# Questions on a minibinder for a DUF448 domain-containing protein

The target is a bacterial DUF448 domain-containing protein, and the sequence shown may be only one domain of it.

Target sequence: MPNRSSKAGHIPQRTCVVCRKKSDKRKLMRFVLLDFEIVFDLNCDIKKRGYYVCDDNNCLQKLEKRVKKILRGRS

Starting design, a minibinder: QIILNGENFIKGPLRIVKMRAKRRRAKGEIEKEELEAENKDGSRVIIILEPTKDKNIWRLRIIMFDKNGKESTFDGYVFVPPLQ

This is the structural model for those sequences.
Amino acid sequence: MPNRSSKAGHIPQRTCVVCRKKSDKRKLMRFVLLDFEIVFDLNCDIKKRGYYVCDDNNCLQKLEKRVKKILRGRS
Amino acid sequence: QIILNGENFIKGPLRIVKMRAKRRRAKGEIEKEELEAENKDGSRVIIILEPTKDKNIWRLRIIMFDKNGKESTFDGYVFVPPLQ
């Protein structure tokens, strides 16, 4: 069993909000929510909570509906 | 400039079928940019970027077609950081 503890050399993992699969952060599209709008922030320039989605048609076509659920659950 | 940076915007062996830029001013400002890509399974995507009043925010529209030609769309924005 290699990589014990903190094997910090690895790229962080993030979860797609649509399909819930974990992937390298670099393989997902980061977005933030500004005024209830989806704003992709691919270079992580905006200092807000980040959400992630796969860059594939199946996930993208469901993203708006998924975000509406996220926003509703937080109200 | 808009940078859809080094992450593939669409996963998979996509190739850009065409790119279109439409200029609005004599100085070559881009009014909108279109990129088209195709997946191995025959599904397609068209990515449309249009400037807004905020130079760091572009409107993003993604038009997706499944292998049978059924269309779905996504509308949102993308942040484009200052270059320098």

Every structure and every outcome below is computed from models, not measured, and no experiment has yet tested whether any of these designs binds.

1. Is the binder a worse binder after N5→K + F9→L than the parent is, the parent being the best design so far and, for now, the starting design? Both residues lie in the loop before the binder's first helix. N5 has no steady partner, while F9 packs against the target's L42. Yes, it is predicted to bind worse, so the parent stays. K5 only grazes L42, and L9 turns to the target's M29. Nearby, the binder's G12 gains a backbone hydrogen bond to D55 and P13 rests on D56. With contacts gained as well as lost, the model doesn't show why the pair falls behind.

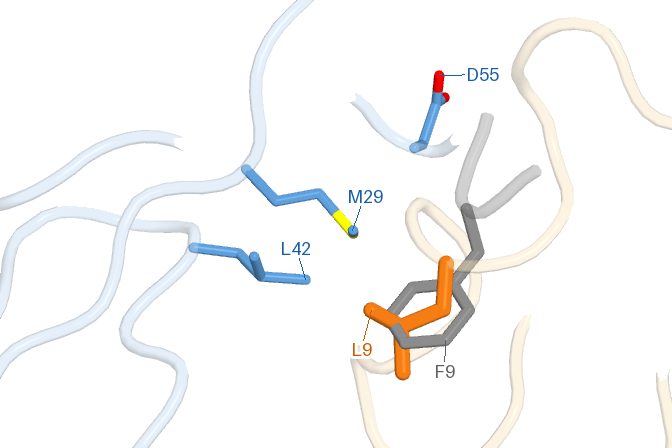
Close-up of F9→L, with the old side chain in gray, the new one in orange and the target's M29, L42 and D55 in blue. In every panel, a dashed line is a polar contact in that particular model; the text counts only contacts that most of the models share.

2. Indicate whether I10→N + Y77→W raises, lowers, or preserves binding to the target. I10, in the first helix, lightly touches the target's D55. Y77, in the fifth strand, packs on E37 and V39, and its backbone pairs with that of I38 and F40. The prediction is that the pair lowers it, by a wide margin, and the parent is kept. The model can't place the new binder reliably, so there are no new contacts to read. One possible reason is that N10 puts a polar group where a greasy one sat, but the two replacements can't be told apart.

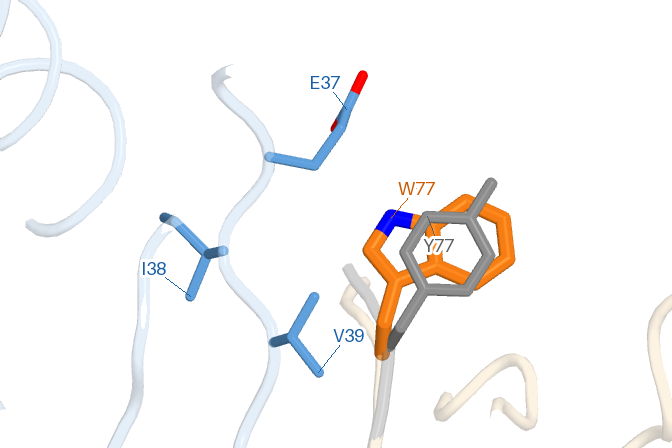
Close-up of Y77→W beside the target's E37, I38 and V39.

3. Label the N39→Y + F74→Y variant as gain, loss, or neutral with respect to binding. N39, in the second strand, has no steady contact with the target. F74, in the fifth, lies against the target's I38, F40, L63 and E64. A loss, and a large one by prediction; the parent carries on. No dependable placement emerges for either tyrosine. Tyrosine at 74 keeps the aromatic ring but adds a polar hydroxyl among mostly greasy neighbors, which may be part of the trouble. N39→Y could contribute too.

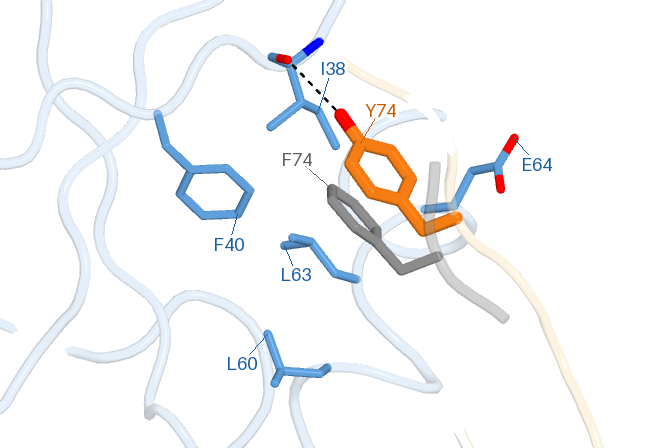
Close-up of F74→Y, with the target's I38, F40, L60, L63 and E64.

4. Does the A21→V + F74→M variant outperform the parent at binding? A21 sits in the first helix and touches nothing on the target; F74 is the same strand residue as before, packed on I38, F40, L63 and E64. Yes, it is predicted to outperform, and it becomes the new parent. V21 still makes no contact. M74 packs on the target's F40, L60 and L63, giving up I38 and E64 and picking up L60. A flexible, greasy side chain plausibly suits these greasy neighbors, though the round doesn't separate its effect from that of V21.

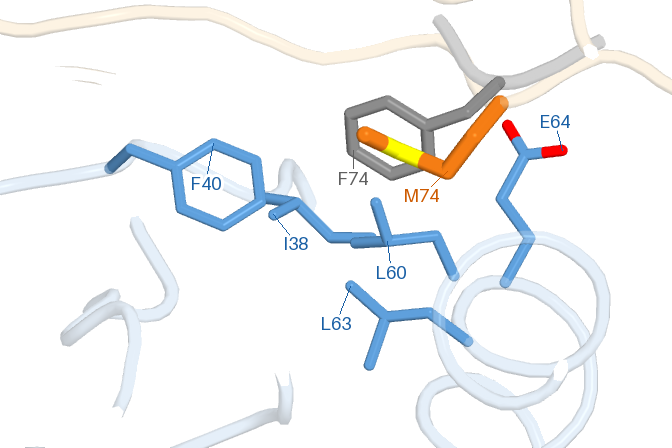
Close-up of F74→M against the target's I38, F40, L60, L63 and E64.

5. Does S72→Q + G76→M compromise binding relative to the parent? Both residues are in the fifth strand. S72 hydrogen-bonds to the target's Q61, and G76 just brushes I38. Yes, the prediction is that it compromises binding badly, and the parent is retained. The modelled complex loses its definition, so the fate of the bond to Q61 is unknown. Glycine has no side chain and methionine has a long one, so crowding at 76 is a fair suspicion, but Q72 changed in the same round.

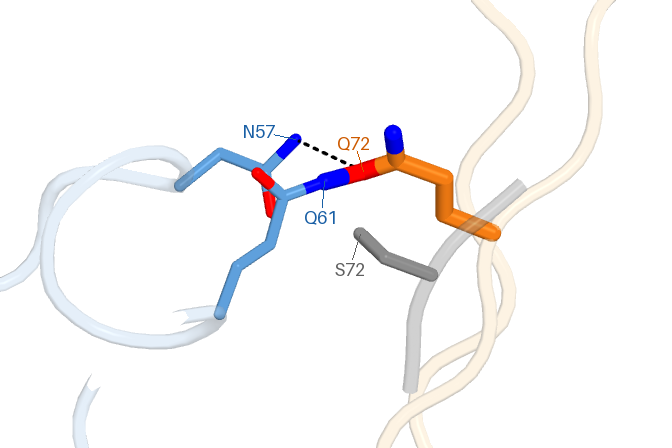
Close-up of S72→Q near the target's N57 and Q61.

6. True or false: the G76→I + V78→I variant binds the target less tightly than the parent does. G76 again only brushes the target's I38, while V78, two residues along the same strand, packs on F40. True, it is predicted to bind far less tightly, and the parent is unchanged. Neither isoleucine can be located with confidence. Replacing glycine with a branched side chain adds much more bulk than lengthening valine by one carbon, so G76→I is the likelier source of strain, though this round alone can't prove it.

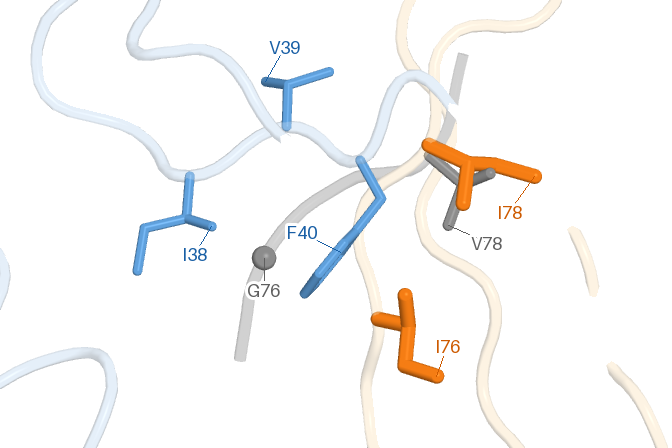
Close-up of G76→I and V78→I, with the target's I38, V39 and F40.

7. Is the binder a worse binder after S72→N + M74→E than the parent is? In the fifth strand, S72 holds its hydrogen bond to the target's Q61, and M74 packs on F40, L60 and L63. Yes, it is expected to bind much worse, and the parent goes forward as it was. The model offers no trustworthy position for N72 or E74. A negative charge at 74 would face greasy residues, with the target's own acidic E64 nearby, and that probably hurts. The share due to N72 remains open.

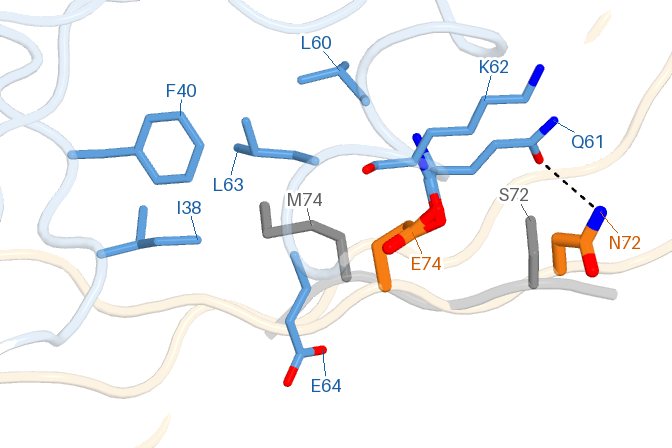
Close-up of S72→N and M74→E by the target's I38, F40, L60, Q61, K62, L63 and E64.

8. Indicate whether M64→S + S72→L raises, lowers, or preserves binding to the target. M64, in the fourth strand, packs on the target's N57, L60 and Q61; S72, in the fifth, hydrogen-bonds to Q61. Together they are predicted to lower it strongly, so the parent survives. The interface can no longer be drawn with any certainty. The pair swaps a large greasy residue for a small polar one, and the reverse next door. Losing methionine's reach toward L60 is a plausible cost, not a demonstrated one.

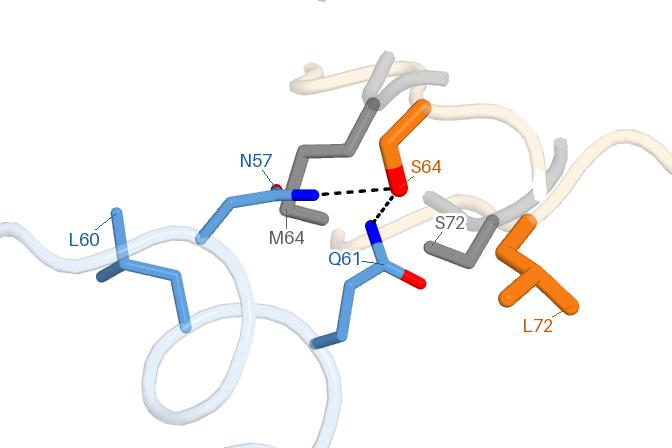
Close-up of M64→S and S72→L around the target's N57, L60 and Q61.

9. Label the S72→T + Y77→I variant as gain, loss, or neutral with respect to binding. S72 still bonds to the target's Q61. Y77 packs on E37 and V39 while its backbone pairs with I38 and F40. A loss, again predicted to be large, and the parent stands. Where T72 and I77 would settle is unclear. Threonine keeps serine's hydroxyl and isoleucine stays greasy, so neither swap looks drastic on paper, and the contacts don't explain the size of the drop.

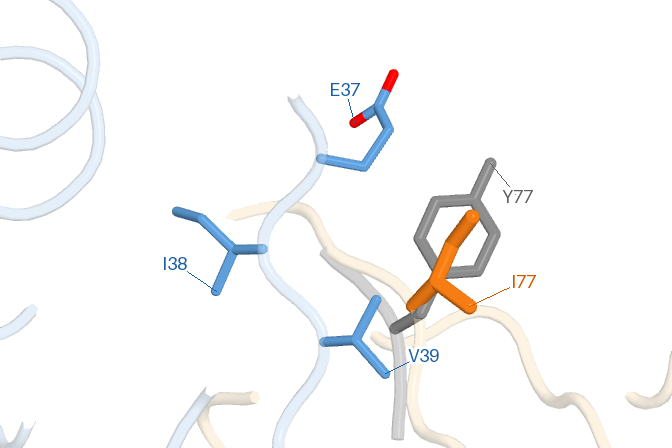
Close-up of Y77→I, with the variant laid onto the earlier design's pose, near the target's E37, I38 and V39.

10. Does the M74→D + F79→Y variant outperform the parent at binding? M74 packs on the target's F40, L60 and L63. F79, near the end of the same strand, pairs its backbone with F40 and rests its ring on D45 and I46. No, by prediction it underperforms heavily, and the parent is kept. The model doesn't commit to a binding position. As with glutamate, a charged aspartate at 74 is poorly matched to greasy neighbors, which may account for much of this; Y79's part is unresolved.

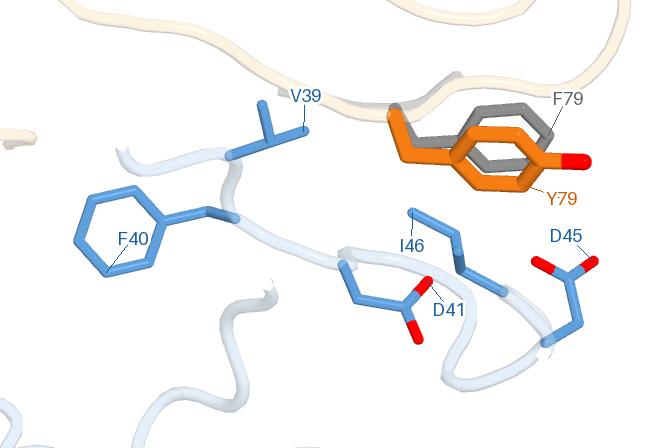
Close-up of F79→Y by the target's V39, F40, D41, D45 and I46.

11. Does S72→F + V78→N compromise binding relative to the parent? S72 makes its hydrogen bond to the target's Q61, and V78 packs on F40. Yes, the computed outcome is a severe compromise, leaving the parent in place. No stable arrangement of F72 or N78 comes out of the model. N78 puts a polar amide where a greasy side chain met F40, a likely handicap. F72 is also far bulkier than serine, and the pair leaves the blame shared.

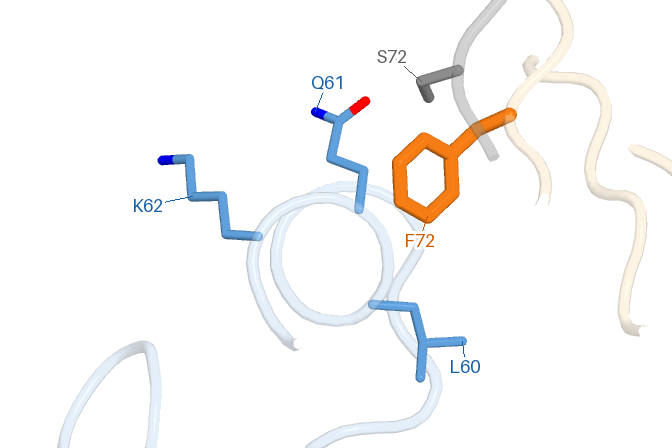
Close-up of S72→F with the target's L60, Q61 and K62.

12. True or false: the R15→L + V78→I variant binds the target less tightly than the parent does. R15, in the first helix, has no steady contact; V78 packs on the target's F40. False; it is predicted to bind more tightly, and it becomes the parent. L15 gains a backbone hydrogen bond to D55, and I78 reaches L42 as well as F40. The binder's P13 now meets D55 and L60, and L14 meets M29. Isoleucine's extra carbon plausibly helps it cover more greasy surface. V78→I was also in round 6, on the same parent, which deepens the suspicion about G76→I.

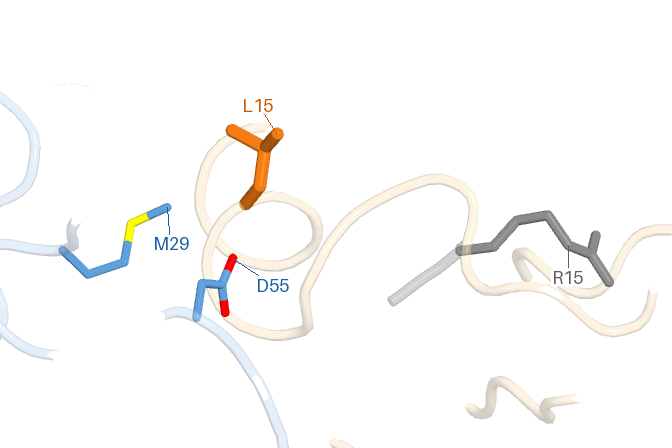
Close-up of R15→L, with the old binder laid onto the new pose, near the target's M29 and D55.

13. Is the binder a worse binder after F9→L + D75→E than the parent is? F9 no longer has a steady contact in this parent. D75, in the fifth strand, makes a backbone hydrogen bond to the target's E64, although its own negative charge sits close to that residue's. No, it is predicted to bind about the same, so the parent is not replaced. L9 touches nothing, and E75 keeps the backbone bond. Glutamate carries the same charge as aspartate, so a small effect is unsurprising.

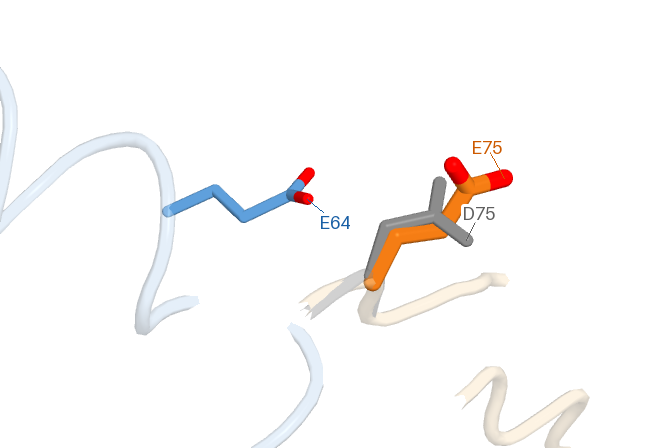
Close-up of D75→E beside the target's E64.

14. Indicate whether F9→E + Y77→K raises, lowers, or preserves binding to the target. F9 is still without a partner, and Y77 packs on the target's E37 and V39 with its backbone paired to I38 and F40. The prediction is that binding is preserved, and the parent stays. E9 makes no contact. K77 keeps the backbone pairing and the packing on V39, and forms a salt bridge with E37, while D75 loses its backbone bond to E64. Opposite charges at 77 and E37 may make up for the lost ring.

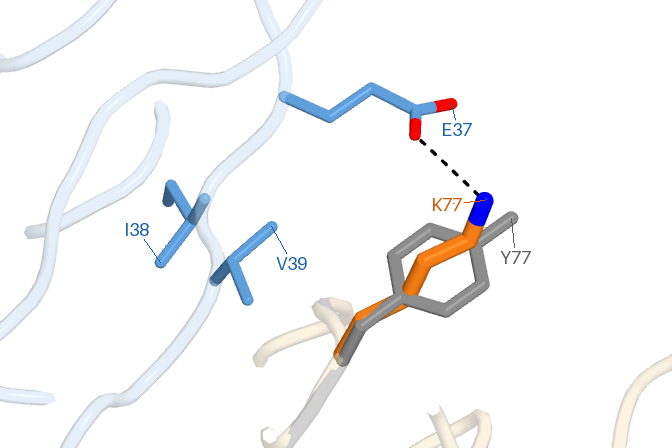
Close-up of Y77→K with the target's E37, I38 and V39.

15. Label the R44→Q + I57→S variant as gain, loss, or neutral with respect to binding. R44, in the third strand, barely reaches the target's N57, and I57, in the fourth, barely reaches V39. A loss, and a surprisingly large one in the prediction; the parent remains. Neither new residue can be placed with confidence. Such faint contacts can't explain so big a fall. Perhaps I57→S, greasy to polar, unsettles the binder itself, but nothing here tests that.

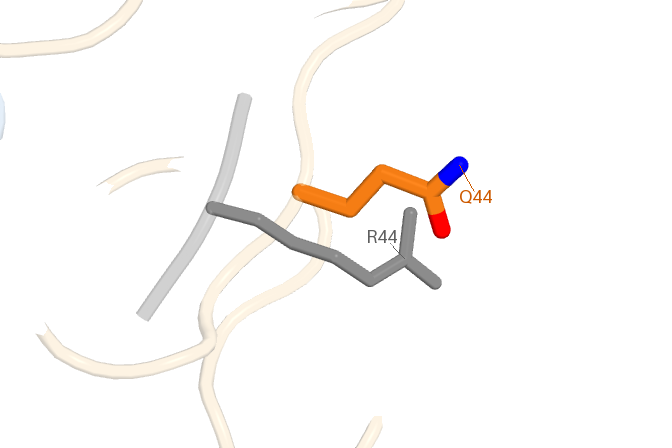
Close-up of R44→Q, where no target residue lies close enough to be drawn.

16. Does the K18→I + T73→I variant outperform the parent at binding? K18, in the first helix, packs on the target's L42; T73, in the fifth strand, only skims E64. Yes, it is predicted to outperform, and it takes over as the parent. Both isoleucines touch the target only lightly. The larger change is a shift of the whole binder: F9 and I10 gain backbone hydrogen bonds to D55 and I10 packs on M29, while P13 leaves D55 and L60 and L14 leaves M29. The contacts don't reveal how the two replacements bring this about.

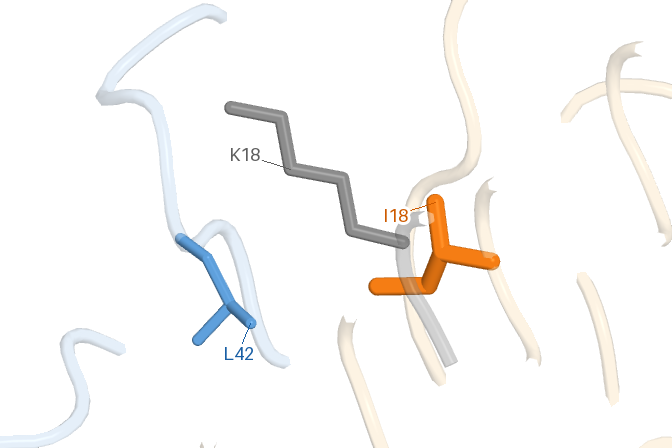
Close-up of K18→I, with the old binder laid onto the new pose, near the target's L42.

17. Does E31→K + M74→F compromise binding relative to the parent? E31 is in a loop, away from the target, and M74 packs on F40, L60 and L63. No, it is predicted to match the parent, which is therefore kept. K31 also touches nothing. F74 covers I38, F40, L60, L63 and E64, and elsewhere the binder's I18 packs on L42 and I62 on L60. More contacts bring no predicted gain here. Phenylalanine and methionine are both large and greasy, which may be what this site mainly asks for.

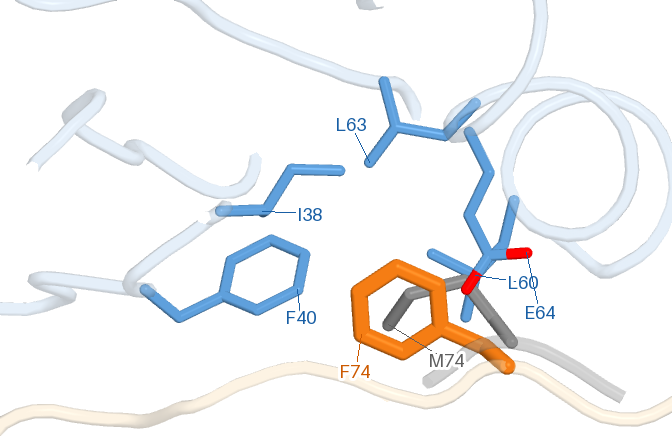
Close-up of M74→F among the target's I38, F40, L60, L63 and E64.

18. True or false: the L60→V + P81→K variant binds the target less tightly than the parent does. The binder's L60, in the fourth strand, packs on the target's F40; P81, in the loop after the fifth, barely meets D45. True, and by a large predicted margin, so the parent holds. V60 loses its steady contact, while K81 packs on D45. The binder also shifts: F9 and I10 give up their bonds to D55, I10 leaves M29, P13 returns to D55 and L60, and L14 returns to M29. Valine is shorter than leucine, which may be why it misses F40.

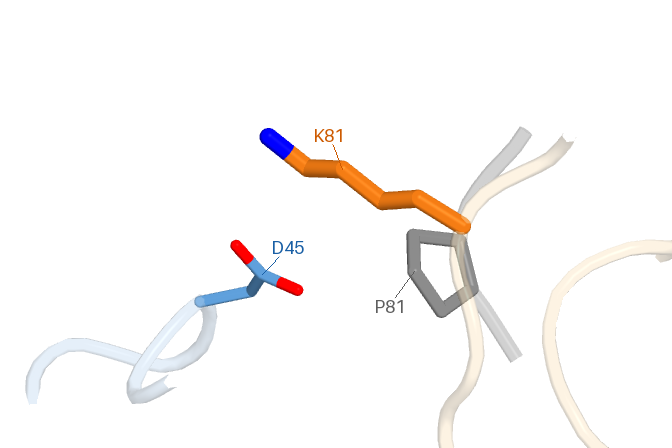
Close-up of P81→K beside the target's D45.

19. Is the binder a worse binder after L15→P + S72→V than the parent is? L15, in the first helix, now packs on the target's L42, and S72 packs on Q61. Yes, it is predicted to bind worse, and the parent is not replaced. P15 touches nothing, V72 still packs on Q61, and F9 moves onto N57, while M74 loses L60. Proline fits poorly within a helix, so P15 is a reasonable suspect, though V72 is not cleared.

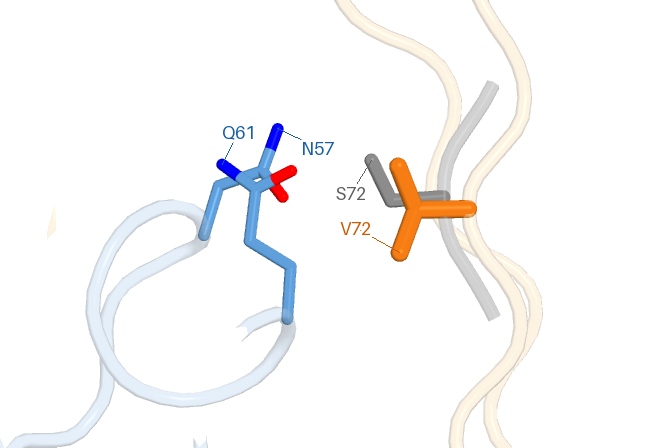
Close-up of S72→V near the target's N57 and Q61.

The best design overall is the parent set in round 16, predicted to bind far better than the starting design. It carries R15→L, K18→I, A21→V, T73→I, F74→M and V78→I.

Final design: QIILNGENFIKGPLLIVIMRVKRRRAKGEIEKEELEAENKDGSRVIIILEPTKDKNIWRLRIIMFDKNGKESIMDGYIFVPPLQ

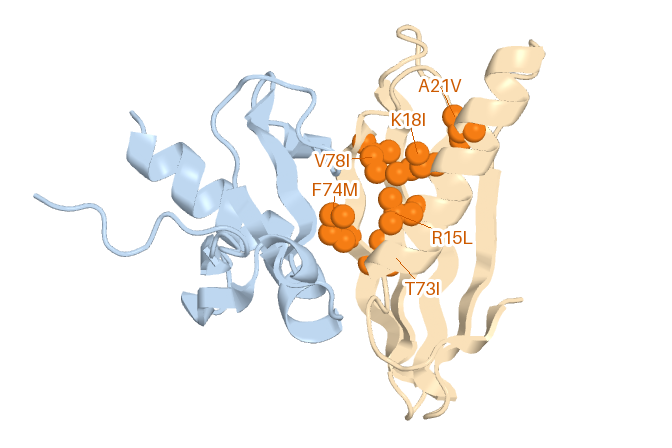
The whole final complex, with the target in pale blue, the binder in pale orange and the side chains that differ from the start as orange spheres.

What does this target want from a binder? The predictions favor a strand laid along the target's I38 to F40 stretch, held by the backbones of the binder's Y77 and F79. Along that strand, position 74 favors a large greasy side chain: methionine and phenylalanine do well, while tyrosine, glutamate and aspartate each appear in losing pairs. Position 78 favors isoleucine, over the target's F40 and L42. Position 77 seems to accept lysine, which can pair with E37, but tryptophan and isoleucine sit in losing pairs.

Beside it, L60 and M64 supply greasy contact with F40 and with N57 and L60 of the target; both are best left alone. In the first helix, the backbones of F9, I10 and K11 bond to D55, K11's side chain bonds to the backbone of R26 and L28, and L14 and L15 cover L42. K11 was never replaced, so its importance is inferred from contacts only.

What should be avoided? Bulk at G76, charge at 74 and proline at 15 all look unwise. So does replacing S72: all six attempts lose, whatever the new side chain. Each of these warnings comes from paired replacements, so each is a strong hint, not a proven rule.